Scientist: The target is 5-formyltetrahydrofolate cyclo-ligase from Oxalobacteraceae, with this sequence: MPESSSVKTALRRQLLANRQGIAAEVRRHSDRLIGERLLAWLEWHPVDVLGVYWPIRSEPDLSEAYEVLAARGVKLALPVVVENNASLRYNAWTPGEPMQKDAFGVAIPVSSTAVAPQAILVPCVGFNRQGFRLGYGGGFYDRTLAAEARPLAIGIAYTMAMVSFAPDIHDIALDVVMTESLQLEAGD

The starting design is a 64-residue minibinder: MKKMKITIDPKTPGMREFIEAQRQYYEFAKENGGDADAELEMFLDIYAEPPEEKKELFLKLANE

This is the structural model for those sequences.
Amino acid sequence: MPESSSVKTALRRQLLANRQGIAAEVRRHSDRLIGERLLAWLEWHPVDVLGVYWPIRSEPDLSEAYEVLAARGVKLALPVVVENNASLRYNAWTPGEPMQKDAFGVAIPVSSTAVAPQAILVPCVGFNRQGFRLGYGGGFYDRTLAAEARPLAIGIAYTMAMVSFAPDIHDIALDVVMTESLQLEAGD
Amino acid sequence: MKKMKITIDPKTPGMREFIEAQRQYYEFAKENGGDADAELEMFLDIYAEPPEEKKELFLKLANE
Repeated sequence: MPESSSVKTALRRQLLANRQGIAAEVRRHSDRLIGERLLAWLEWHPVDVLGVYWPIRSEPDLSEAYEVLAARGVKLALPVVVENNASLRYNAWTPGEPMQKDAFGVAIPVSSTAVAPQAILVPCVGFNRQGFRLGYGGGFYDRTLAAEARPLAIGIAYTMAMVSFAPDIHDIALDVVMTESLQLEAGD
Repeated sequence: MKKMKITIDPKTPGMREFIEAQRQYYEFAKENGGDADAELEMFLDIYAEPPEEKKELFLKLANE
């Protein structure tokens, strides 16, 4: 068992436990604030197609913001795993449409219309001051962001997920990170 | 590595949970060969209070 892999696995476990333990009232208020930050940011950085995520494992629930974006005419899309070790595919999604589960138990749209998002929301187990994320370890977002015509990457997390760690050599920094209390942005 | 530009609203919910999580990550780094000084520095960079008061609060929580 490699020591660096074991250390990051233990760190992920602690981060996930902390996220699970957020009190429901604090979580609801935090989710609203993150959603408001996202909506405000997109007013200044409009996109036609936004890749979003279906929240799992106590990830921030931005469903209210999704409904507002859809009402404003933004096309939403959810990620679909096509095969192991591949980039994510994004399929068009309208809030409220029929859903199914993929092989990992993650909700995906029954519709299979592929779209190319201009920006994507990237849920983070952890993130650091330099804008690198700590994910679940599968590398799907990292491979998606390594593509030549990559989307703009908006990390989504609670503030408590901010942690110091060294990224792996192939990790891709996020362009923006948004929490209920802070925003990180690539500088100019 | 270059730090990103940060904007903070210190009067949001979850600040207590954030401080407690930072204490835990500091202890985790000490126990697992991580960079505990980097965790403390990050806390001080984010929490907009005088550094001595922030450091004392952080260490008090870390020692509970």

Where does it sit on the target?

Colleague: The binder's strand runs alongside target residues S181 to E185, next to R129, while its helices cover the target's T159 to S164 stretch and the helix from V7 to N18. These structures and all effects on binding are computed, not measured. Each trial is compared with the best design so far, the parent sequence.

Scientist: What's the predicted binding outcome of K5H?

Colleague: No meaningful shift, so the parent sequence stays. Lysine and histidine at this strand position both hydrogen-bond to target E185 backbone to backbone, which probably explains why the side chain matters little.

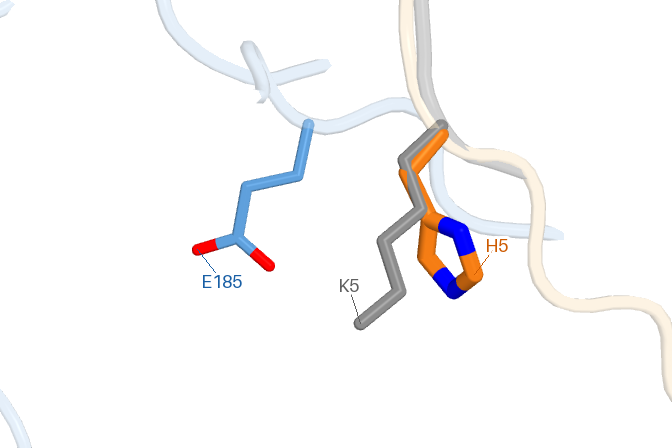
K5H beside target E185, with the old side chain gray, the new one orange and target residues blue. Each close-up shows one of several predicted models, with close polar atoms joined by dashes; the discussion ignores those that don't recur across predictions.

Scientist: Is D9E with D45R predicted to improve on the parent sequence?

Colleague: No, it is a large step backward. In the parent, loop residue D9 pairs with the backbone of target S181, and D45 in the second helix forms a salt bridge with target R129. The variant cannot be placed reliably. Arginine facing arginine suggests repulsion, but neither substitution is tested alone.

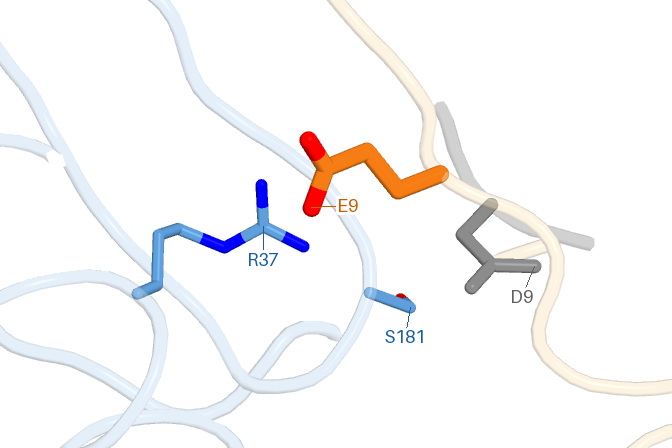
D9E with target R37 and S181.

Scientist: Would K3Y with M4N be expected to bind less or more avidly?

Colleague: Far less avidly in the prediction. In the parent's opening loop, K3 rests against target R129, while M4 hydrogen-bonds to it through the backbone and nestles among target Q130, G131 and L184 to A186. The variant's position is uncertain. A short, polar asparagine may fill that space poorly, though the tyrosine could also be responsible.

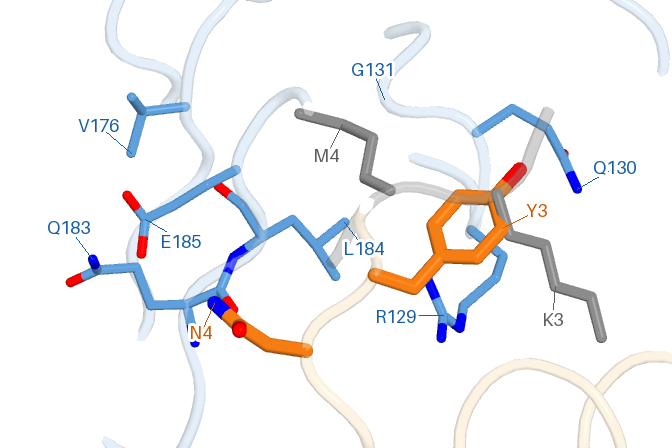
M4N and K3Y laid onto the parent's pose, near target R129, Q130, G131 and L184.

Scientist: Does E39I bring about stronger predicted binding?

Colleague: No, it roughly matches the parent sequence. E39, in the second helix, contacts target V163 and S164 and hydrogen-bonds to the S164 backbone. Isoleucine only grazes S164, and binder F28 loses target L11, so those contacts appear dispensable here.

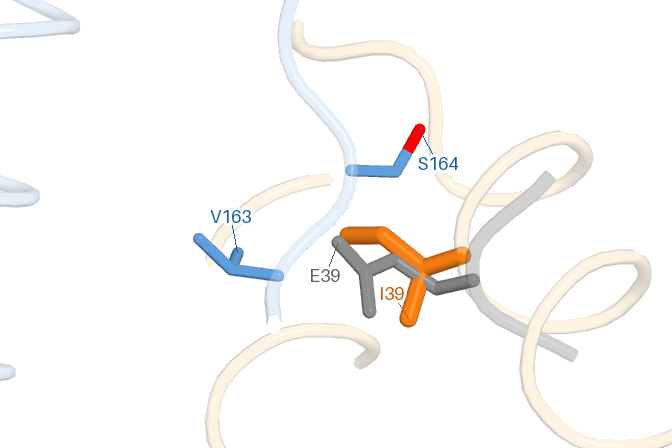
E39I with target V163 and S164.

Scientist: Does A38H make the binder bind better in the model?

Colleague: No, predicted binding is much worse. This second-helix alanine just brushes target S164, and the histidine variant has no dependable placement. There may be too little room for a ring, although the contacts don't establish that.

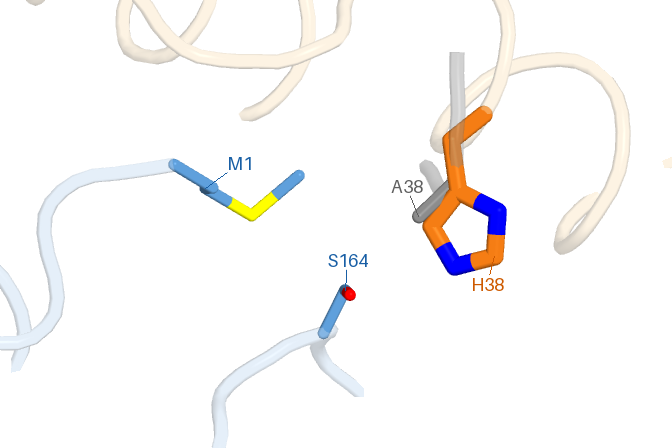
A38H with target M1 and S164.

Scientist: What's the computed outcome of P13Y?

Colleague: Little change. The loop proline lies against target H29 and L33, whereas tyrosine meets V26 and H29. Nearby, binder T12 loses its L33 contact and its hydrogen bond to target S181, while binder D9 gains packing against S181. The loop seems able to trade contacts.

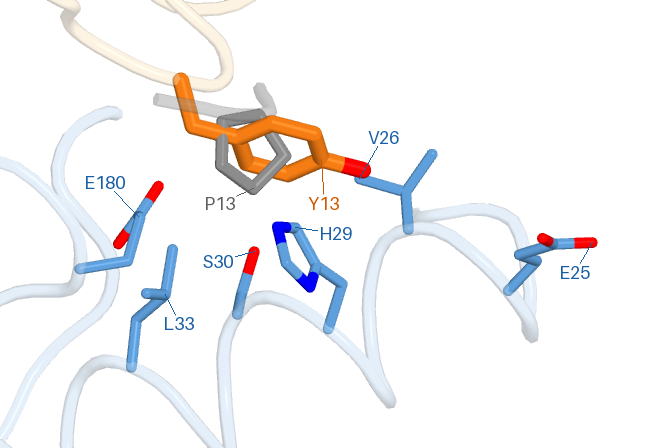
P13Y with target V26, H29 and L33.

Scientist: Is D45E predicted to be an improvement?

Colleague: Yes, an improvement, and it becomes the parent sequence. Glutamate keeps the salt bridge to target R129 and also packs against that arginine, plausibly because its extra methylene adds reach. Binder I46 gains contact with target L182, while binder A21 loses target M160.

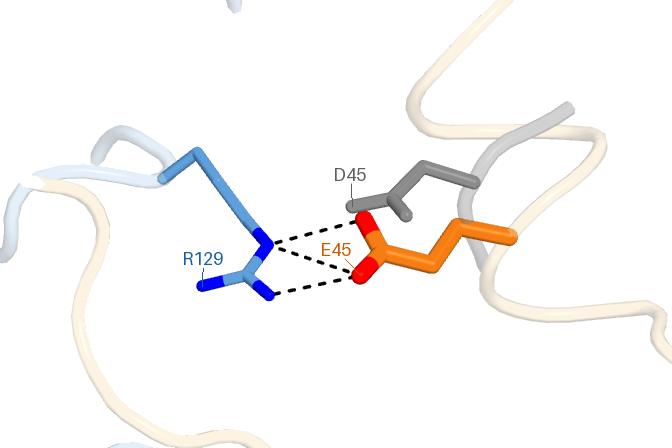
D45E with target R129.

Scientist: Is I6M with P50V modelled to bind less or more avidly?

Colleague: Far more avidly by prediction, and both substitutions are carried forward. Methionine in the strand touches target R129 and L184, as isoleucine does, and loop position 50 has no persistent target contact with either residue. Target L182 now meets binder I8 instead of I46, and binder E39 loses target V163. A flexible methionine might fit better, or valine might alter the loop, but the contacts don't explain so large a gain or single out either change.

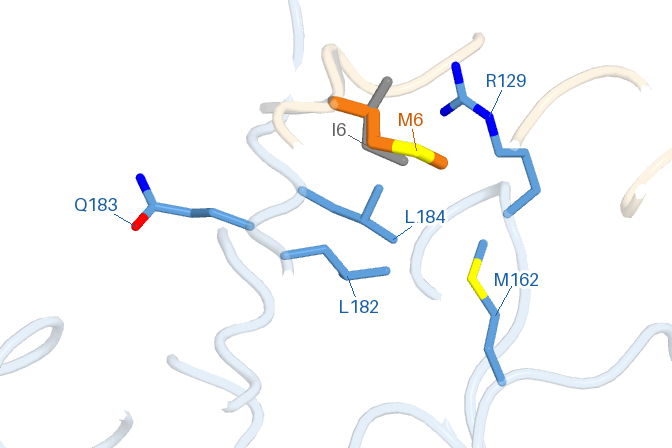
I6M with target R129, M162, L182 and L184.

Scientist: Does K2E strengthen predicted binding?

Colleague: No, it stays about level, and the substitution isn't kept. Either residue in this loop only skims target Q130. Elsewhere, binder E49 gains a salt bridge to target R129 and binder M42 loses contact with it, among other shifts with no apparent net benefit.

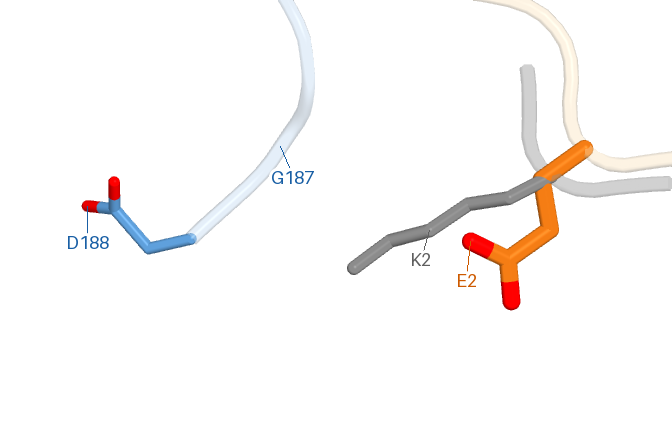
K2E with target G187 and D188.

Scientist: Do M15S and F18Y together improve modelled binding?

Colleague: No, it gets worse. In the first helix, serine gives up methionine's faint contact with target S181. F18 lies against target T159 and M160, but tyrosine keeps only T159. Binder I8 also loses target L182, and binder T12 and Q24 lose hydrogen bonds. Both substitutions add polarity, which may suit this face poorly, but their effects can't be separated.

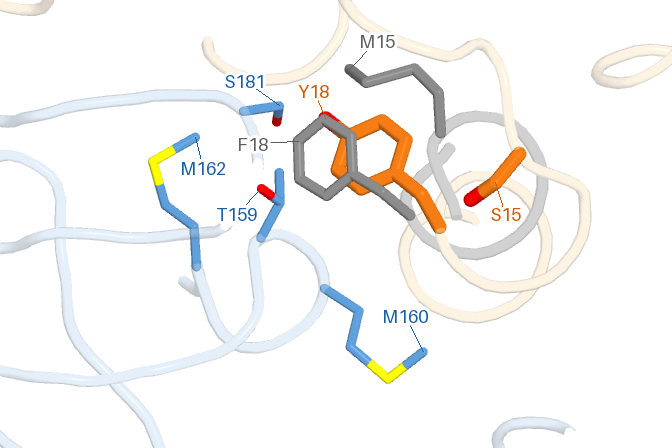
F18Y and M15S with target T159, M160, M162 and S181.

Scientist: What's the predicted binding outcome of T7Y with E17M?

Colleague: A reduction. Strand position 7 keeps its backbone pairing with target Q183, and methionine in the first helix keeps target M160 while adding I22. The contacts leave this loss unexplained, and they show that touching more of the target need not help.

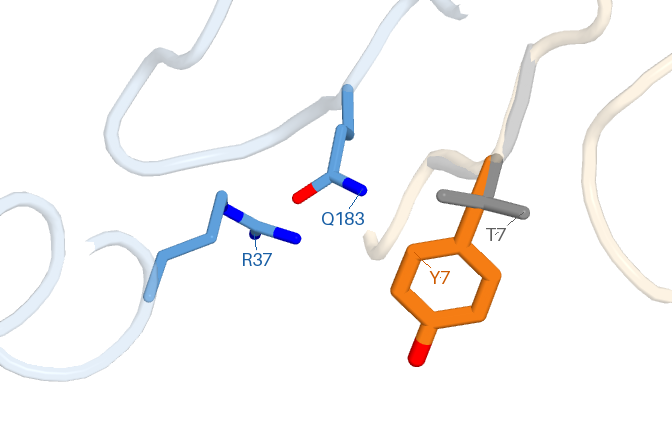
T7Y with target R37 and Q183.

Scientist: Is D9N with T12S expected to improve on the parent sequence?

Colleague: No, a step backward. N9 retains the backbone hydrogen bond to target S181. Serine at 12 stays against target E180 and S181 but lacks threonine's L33 contact and S181 hydrogen bond. Binder I8 loses target L182, and binder Q24 its bond to target Q14. Threonine's methyl may help seat the loop, yet P13Y sheds the same T12 contacts without penalty, so the cause remains open.

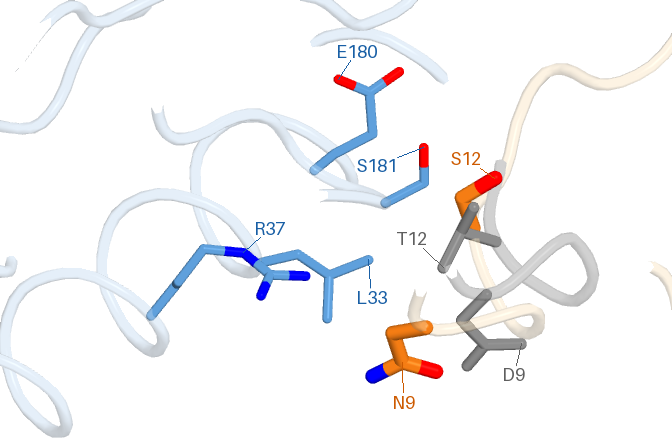
T12S and D9N with target L33, R37, E180 and S181.

Scientist: Does Y25L with A38S bind less or more avidly in the prediction?

Colleague: Less avidly, as modelled. Y25, in the first helix, lies against target Q14, L15 and V163 and hydrogen-bonds to N18 and the M160 backbone. Leucine keeps only L15 and V163, while serine at 38 grazes target S164 much as alanine does. Losing tyrosine's ring and hydroxyl is a plausible cause, but A38H suggests that position 38 is sensitive too.

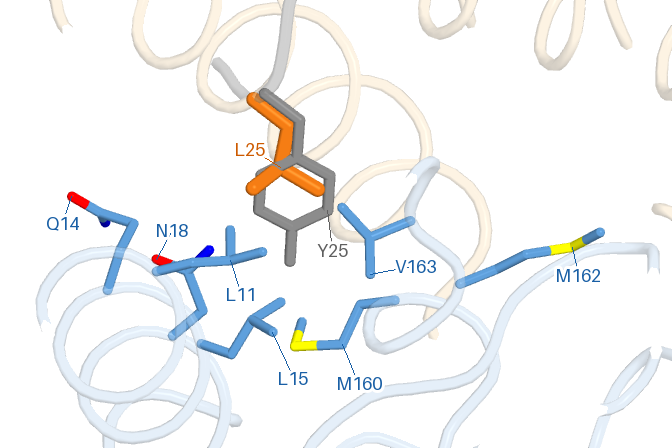
Y25L with target Q14, L15, N18, M160 and V163.

Scientist: Does F28M bring about stronger computed binding?

Colleague: No, it is on a par with the parent sequence. Phenylalanine in the first helix covers target V7, A10 and L11, and methionine covers A10, L11 and Q14. Binder Q24 also gains packing against Q14. Either sizeable hydrophobic side chain seems adequate on this helical surface.

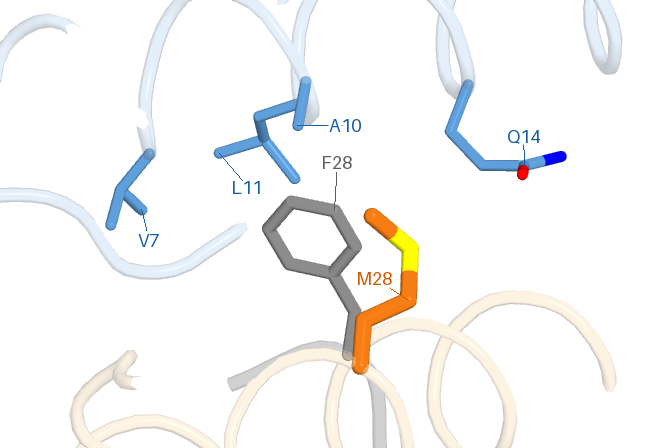
F28M with target V7, A10, L11 and Q14.

Scientist: Does K11A make for better predicted binding?

Colleague: Yes, predicted binding goes up, and A11 joins the parent sequence. Neither lysine nor alanine at this loop position holds a lasting target contact. Binder E39 regains target V163, while binder E45 loses its salt bridge to target R129. These shifts offer no clear explanation, though an indirect effect on the loop is possible.

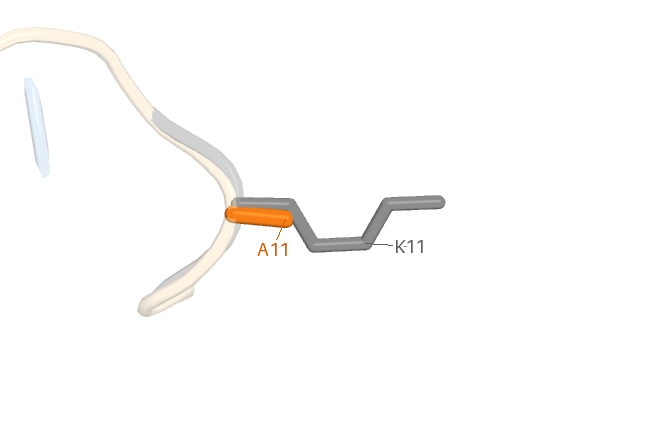
K11A, with no target residue close enough to be drawn.

Scientist: What's the modelled outcome of N32Y with I46V?

Colleague: No real difference, so neither is kept. Position 32 in the first helix remains at the fringe of target V7, and valine in the second helix preserves isoleucine's contact with target M162. The smaller branched side chain appears sufficient in this pairing.

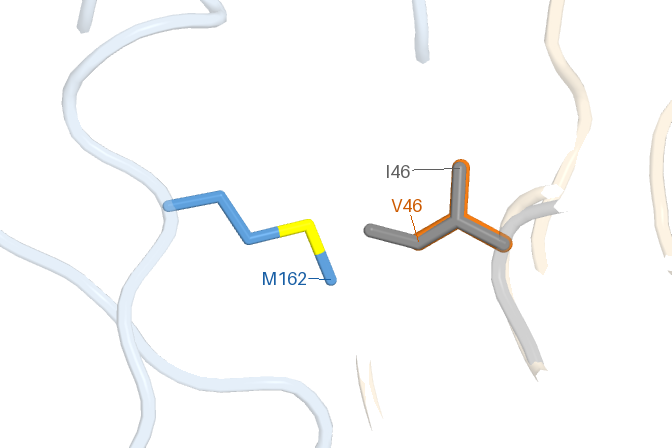
I46V with target M162.

Scientist: Is K3L with E39T predicted to be an improvement?

Colleague: No, roughly equal. Leucine rests against target R129 as lysine does, suggesting that this contact needs no charge. Threonine loses glutamate's hold on target V163 and S164, leaving a glancing touch on S164, much like E39I. Binder Y25 also loses its bond to target N18, and binder M42 its contact with R129, without evident cost.

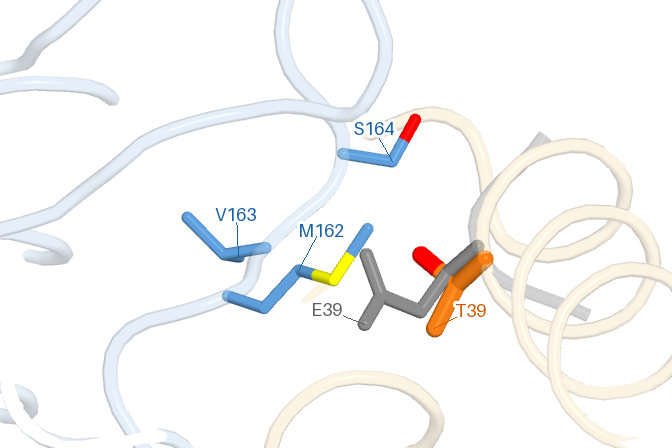
E39T with target M162, V163 and S164.

Scientist: On the present parent sequence, is K2E expected to bind less or more avidly?

Colleague: About equally, by prediction. Lysine and glutamate again make only marginal contact with target Q130, which fits a position where charge has little influence.

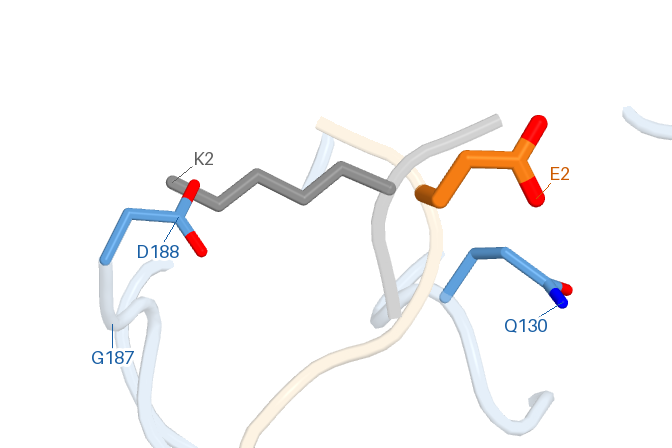
K2E with target Q130, G187 and D188.

Scientist: Which design comes out best overall?

Colleague: The one carrying I6M, K11A, D45E and P50V. It is predicted to bind far better than the start, with a confidently modelled interface. Its sequence is: MKKMKMTIDPATPGMREFIEAQRQYYEFAKENGGDADAELEMFLEIYAEVPEEKKELFLKLANE

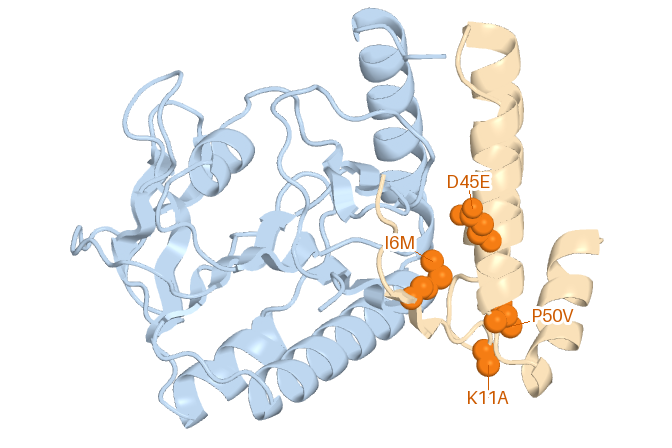
The whole final complex, with the target pale blue, the binder pale orange and the side chains that differ from the start as orange spheres.

Scientist: What does this target want from a binder?

Colleague: The predictions favor an extended segment whose backbone, at binder M4, K5, T7 and D9, pairs with target R129, E185, Q183 and S181. Hydrophobic side chains at binder 4, 6 and 8 cover target L182 and L184, and T12 and P13 meet target L33. Methionine at 6 is favored together with valine at 50, and alanine is preferred to lysine at 11.

On the first helix, the favored design puts F18 against target T159 and M160, Y25 between the target's N-terminal helix and V163, and a large hydrophobic residue at 28. On the second, hydrophobic M42 and I46 cover target M162. Acidic residues near target R129 seem suitable: glutamate beats aspartate at 45, although the final salt bridge comes from binder E49.

Binder positions 2, 5, 13 and 39 tolerate the substitutions tried. The predictions argue against histidine at 38 and, most strongly among the pairs, against D9E with D45R and K3Y with M4N. They also disfavor M15S with F18Y, T7Y with E17M, D9N with T12S, and Y25L with A38S. Since those changes come paired, the cautious reading is to keep 38 small, preserve M4, F18 and Y25, and avoid a positive charge at 45.